# Mutating a minibinder against an emp24/gp25L/p24 family protein

The target is an emp24/gp25L/p24 family protein from Lachnospiraceae, possibly just one domain of it. The site is a stretch of β-strands and their adjoining loops, mixing aromatic, aliphatic and charged side chains.

Target sequence: MDTDFYNIAFEQMNSTHSHNIDMDAGESIKVKIISKSGKISVQVYNEDDQPVYRGDDVTDAEFEIQINEKGTYRLCVSGKKAKGHVIFSRCKEEKDIKNE

Starting binder, 93 residues: SIKITYNQKDDDDINIYIKRITELFDGFDVTIDLTIKRDGDFYDVSARMYVSNGILTLSKDFNAGSFLEDVFKKRKENTFTFKVPEDLIKALN

Predicted complex (target, then binder):
Amino acid sequence: MDTDFYNIAFEQMNSTHSHNIDMDAGESIKVKIISKSGKISVQVYNEDDQPVYRGDDVTDAEFEIQINEKGTYRLCVSGKKAKGHVIFSRCKEEKDIKNE
Amino acid sequence: SIKITYNQKDDDDINIYIKRITELFDGFDVTIDLTIKRDGDFYDVSARMYVSNGILTLSKDFNAGSFLEDVFKKRKENTFTFKVPEDLIKALN
């Protein structure tokens, strides 16, 4: 398994941070959100700047975003007095995930 | 044992699966009300979880965000995982 992930923890964030990741069709982006206080917003954009996911004031949740087209995706995390943790992971069709 | 009740309301009869929404907590009943509402080309996904020890029921709202419809249409299954917050369990003990 080849996992590139974007892992951001914050105590009191009032800014926007972004990270680009290359994805193949059939892969998924796993998103884990831990919101302790404040507001967390998350967006995922494809190469055409079309949002494929947008979360405004999201709560604790874990889900996967299916990638249907190969390309570079932009992952955005925004906060307003935000305390918490957002983790993005690459997942392939289960068979490519390796635990050491 | 776990007693889990799933309810789902959606605008377009979207094929949604909830795979992991609780941990095993002896003596607690869990109900998940999942709502999927269409807003343009996106589906808004939210839930309200109820946790009961038979005497007191506490709830927590979840906002999972909005997903472009192509994400749902091209998947064989759509999954969301919600975990029972430990602070709710603590408050009920």

The binder's fifth strand makes backbone hydrogen bonds to target Val52, Arg54 and Thr59, and its sixth to target Glu62. Each variant is compared with the parent sequence, the best design up to that point. None of these binders has been made or tested, and all structures and binding effects are computed.

## G65D

The G65D variant shows far poorer predicted binding. Binder Gly65, in the fifth strand, lies lightly against target Tyr53, Arg54, Gly55 and Val58. With aspartate, no reliable complex emerges, perhaps because this close approach leaves little room for a charged side chain.

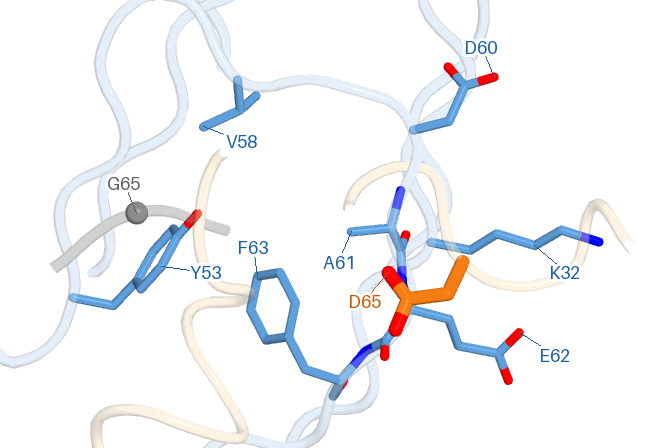
G65D overlaid on the parent pose near target Tyr53, Val58 and Phe63, with the old side chain gray, the new one orange and target residues blue. In every panel, a dashed line is a polar contact in that particular model; a bond that most other predictions lack is treated as absent in the text.

## A64N

With A64N applied, predicted binding is greatly reduced. Binder Ala64, one residue earlier, hydrogen-bonds through its backbone to target Tyr53. Asparagine could in principle do the same, yet the variant cannot be placed with confidence, suggesting that its bulk or polarity is the problem.

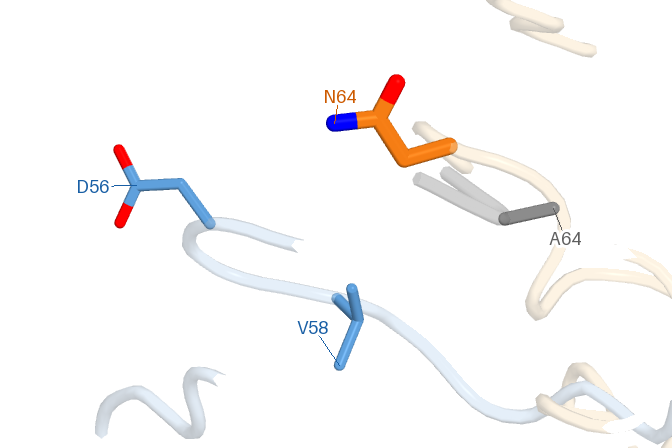
A64N overlaid on the parent pose beside target Asp56 and Val58.

## F62M

Variant F62M has a much lower predicted affinity than the parent. Binder Phe62, also in the fifth strand, rests against target Asp60. Methionine leaves the binding mode uncertain; it is hydrophobic too, but may be a poor substitute for a flat, rigid ring.

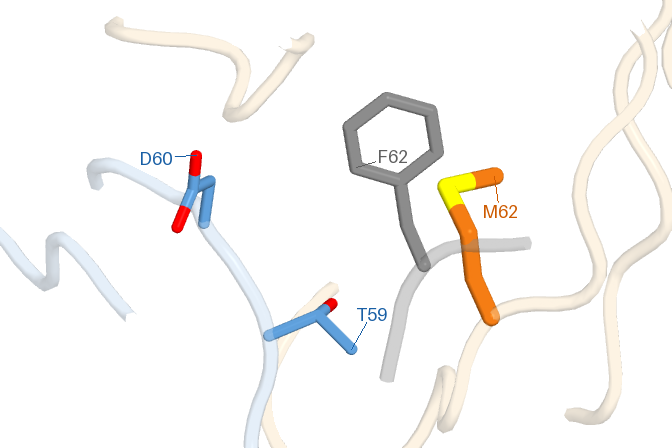
F62M overlaid on the parent pose beside target Thr59 and Asp60.

## F67W+R75A

The F67W+R75A variant shows much weaker computed binding. Binder Phe67 nestles against target Tyr53 and Phe63, while binder Arg75, in a loop, forms a salt bridge with target Glu64 and a hydrogen bond with Gln66. The variant has no dependable docking. The larger ring, the lost charge or both could be responsible.

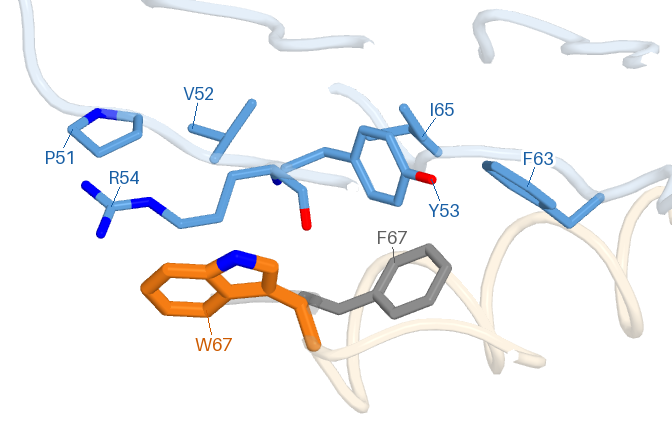
F67W overlaid on the parent pose near target Tyr53, Phe63 and Ile65.

## F42N

With F42N applied, binding is expected to fall sharply. Binder Phe42, in the fourth strand, covers target Pro51 and Arg54. Asparagine yields no convincing complex, probably because a small amide cannot replace the ring's broad nonpolar surface.

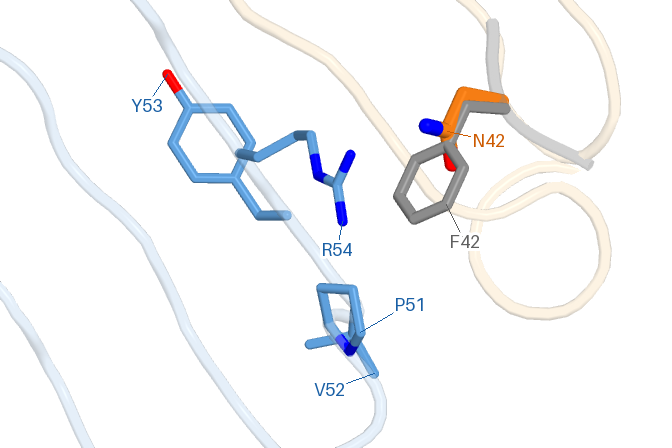
F42N overlaid on the parent pose near target Pro51 and Arg54.

## D70P

Variant D70P has a higher predicted affinity and becomes the parent. Binder Asp70, in the first helix, makes a backbone hydrogen bond to target Asn68, whereas proline only grazes that residue in this model. The contacts do not explain the gain, though proline may stiffen the backbone near the start of the helix.

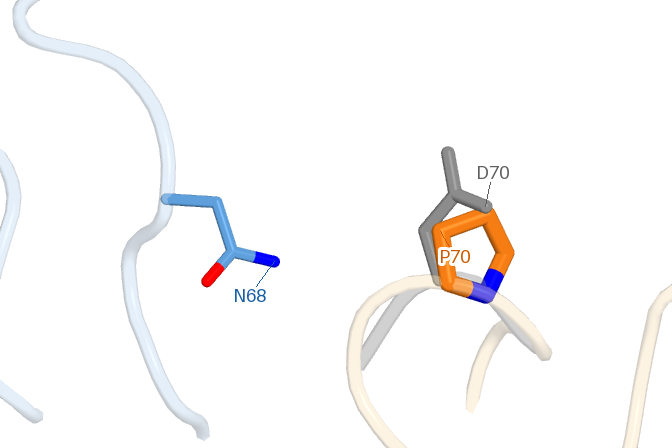
D70P beside target Asn68.

## A64E

The A64E variant shows far poorer predicted binding. Glutamate keeps alanine's backbone hydrogen bond to target Tyr53, but the binder shifts. Its Phe62, Asn63 and Phe82 lose their packing against target Asp60, Val58 and Ala61, respectively. Together with A64N, this suggests that space here is tight.

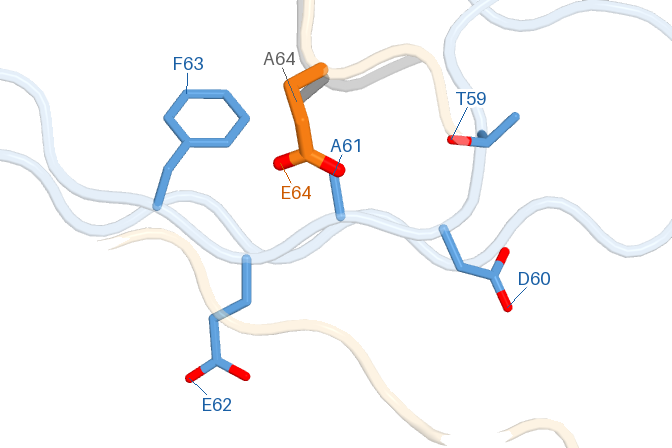
A64E near target Thr59, Ala61 and Phe63.

## V71T+K74D

With V71T+K74D applied, predicted binding is roughly maintained, and the parent stays. In the binder's helix, Val71 leans on target Gln66, while threonine only brushes Val52, Ile65, Gln66 and Asn68. Binder Asp74 hydrogen-bonds to target Asn68, where lysine simply made contact. The changes may offset each other, or both may matter little.

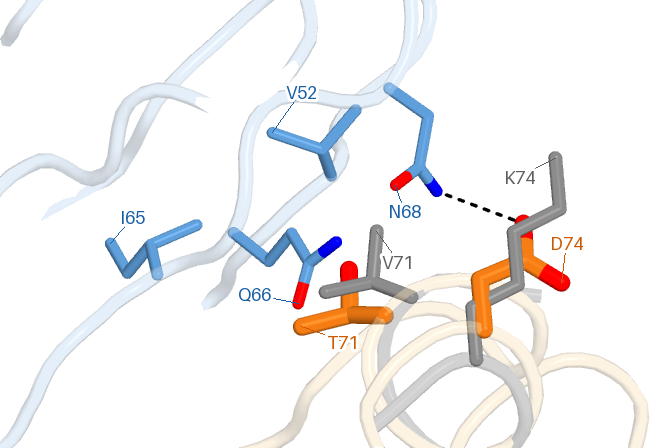
V71T+K74D near target Val52, Ile65, Gln66 and Asn68.

## K74A+R75K

Variant K74A+R75K exceeds the parent in predicted affinity, and both mutations are carried forward. Binder Ala74 sits against target Gln66, where Lys74 lay against Asn68. Binder Lys75 preserves arginine's salt bridge to target Glu64 and its contact with Gln66. The shorter side chain at 74 may let the helix settle closer, but neither mutation can be credited alone.

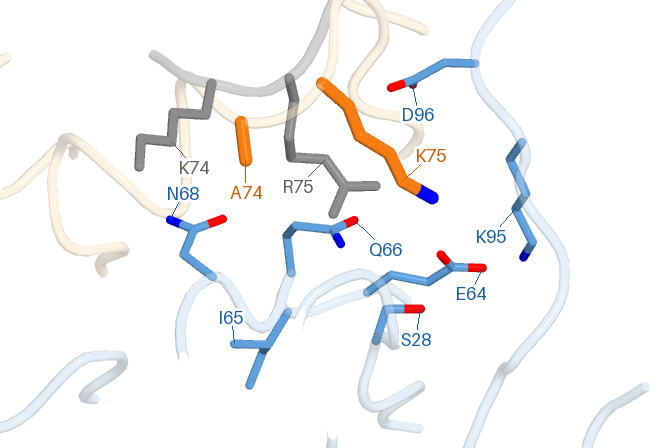
K74A+R75K near target Glu64, Gln66 and Asn68.

## A74P

The A74P variant shows poorer predicted binding. Alanine's contact with target Gln66 disappears, and proline finds no lasting partner. Proline lacks the amide hydrogen needed for helical hydrogen bonding, so this far into the binder's helix it plausibly distorts the backbone.

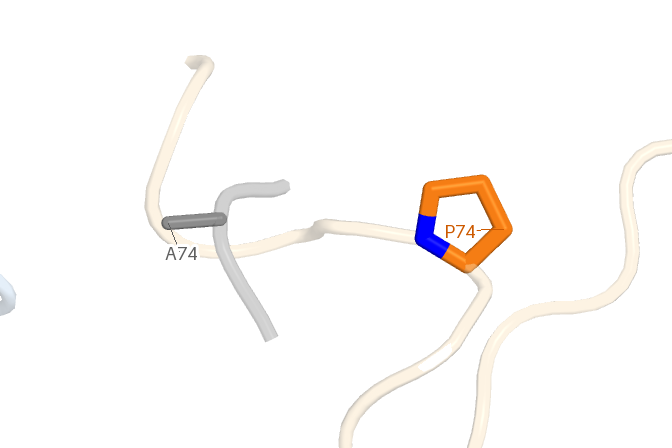
A74P with the parent binder overlaid on the new pose and no target residue near enough to draw.

## F82N

With F82N applied, computed binding is severely reduced. Binder Phe82, in the sixth strand, lies against target Ala61. With asparagine the binder has no well-defined placement. The ring likely provides hydrophobic cover for that methyl group and may also support the binder's own fold.

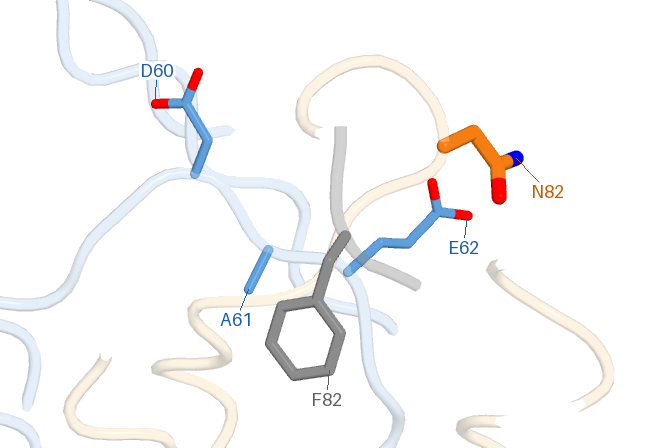
F82N overlaid on the parent pose near target Asp60, Ala61 and Glu62.

## F42V

Variant F42V falls far below the parent in predicted affinity. Binder Phe42's contacts with target Pro51 and Arg54 again give way to an uncertain complex. Valine is nonpolar and suits strands, yet fares like asparagine, so the ring's size or shape probably matters.

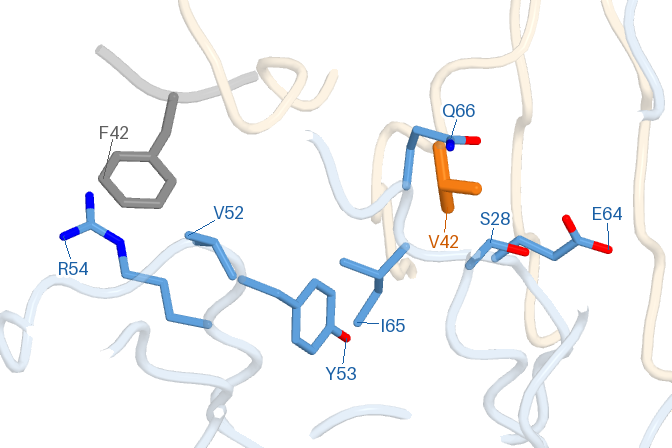
F42V overlaid on the parent pose, with target Val52, Tyr53 and Arg54 among the residues drawn.

## K83P

The K83P variant shows better predicted binding and becomes the parent. In the loop after the binder's sixth strand, Lys83 hardly reaches target Asp60, whereas proline fits against it. A compact ring that restrains the loop seems more useful here than a flexible positive charge, even beside an acid.

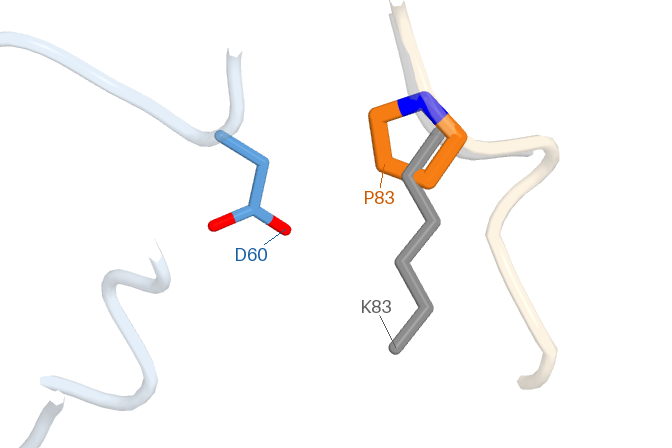
K83P beside target Asp60.

## I14L

With I14L applied, predicted binding is essentially unchanged, and the mutation is not kept. Neither isoleucine nor leucine at this binder loop position makes persistent contact with the target, consistent with a neutral swap.

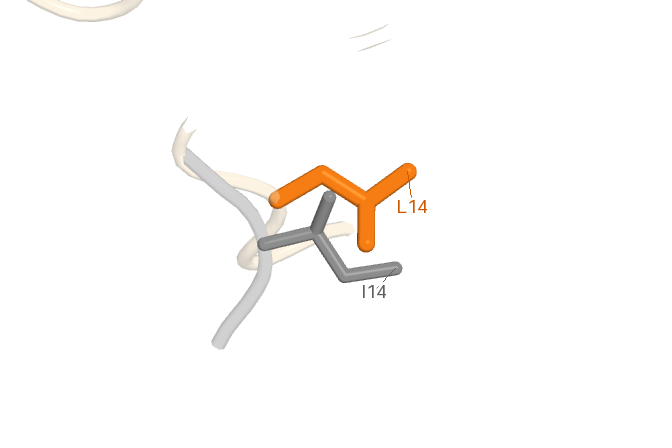
I14L, with no target residue near enough to draw.

## S66K+V71H

Variant S66K+V71H has a predicted affinity similar to that of the parent, which is retained. Binder Lys66 keeps serine's backbone hydrogen bond to target Arg54. Binder Val71 contacts target Val52, Ile65 and Gln66; histidine keeps Val52, reaches Ile67 and Tyr73, and hydrogen-bonds to Asn68 and the Gln66 backbone.

Binder Phe67 also gains contact with target Ile65, and the backbones of binder Ala74 and Lys75 bond to target Gln66. Binder Pro70, however, loses the backbone bond it makes to target Asn68 in the current parent. The added hydrogen bonds may merely repay the cost of displacing water.

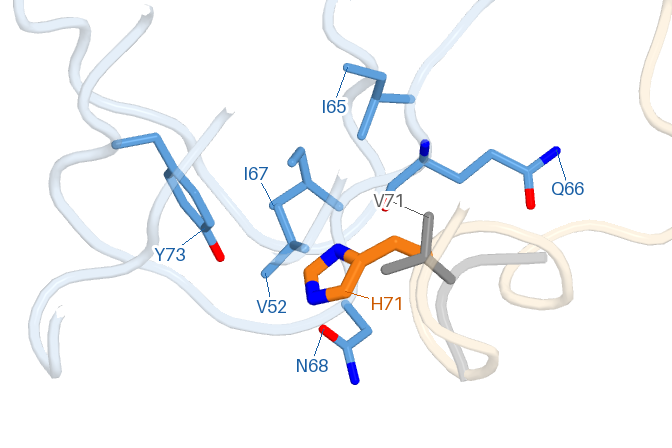
V71H among target Val52, Gln66, Ile67, Asn68 and Tyr73.

## A64L+S66T

The A64L+S66T variant shows much poorer predicted binding. Binder Leu64 keeps the backbone bond to target Tyr53 but contacts Ala61, where alanine touched Phe63. Binder Thr66 retains the backbone bond to target Arg54 and adds packing against it, while binder Asn63 loses contact with target Val58. Crowding at 64 would fit the asparagine and glutamate results, although threonine's share cannot be separated.

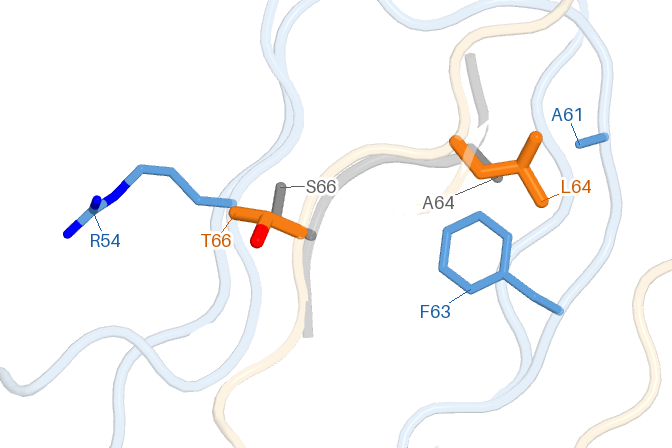
A64L+S66T near target Arg54, Ala61 and Phe63.

## What this target wants from a binder

The best design carries D70P+K74A+R75K+K83P. It is predicted to bind far better than the starting binder, with a confidently modelled interface.

Final sequence: SIKITYNQKDDDDINIYIKRITELFDGFDVTIDLTIKRDGDFYDVSARMYVSNGILTLSKDFNAGSFLEPVFKAKKENTFTFPVPEDLIKALN

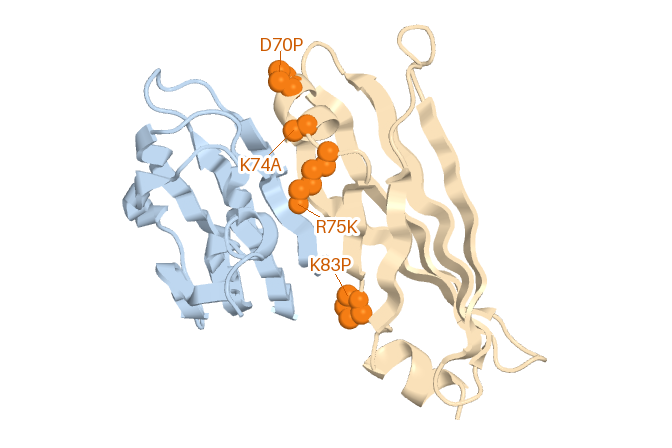
The final complex, with the target pale blue, the binder pale orange and the side chains changed from the start as orange spheres.

The predictions favor preserving the backbone pairing of binder Asn63, Ser66, Leu68 and Thr81 with target Thr59, Arg54, Val52 and Glu62, respectively. They favor very small binder residues at Gly65 and Ala64, and phenylalanine at 42 over target Pro51 and Arg54, at 62 against Asp60, and at 82 against Ala61. Binder Phe67 and Phe80 also meet target Phe63, although neither was varied alone.

Around this core, the models prefer proline at binder positions 70 and 83, and Ala74 together with Lys75, whose positive charge faces target Glu64. Binder position 71 appears more tolerant, accepting threonine or histidine in paired mutations. They disfavor larger side chains at binder positions 64 and 65, nonaromatic replacements at 42, 62 and 82, and proline at 74.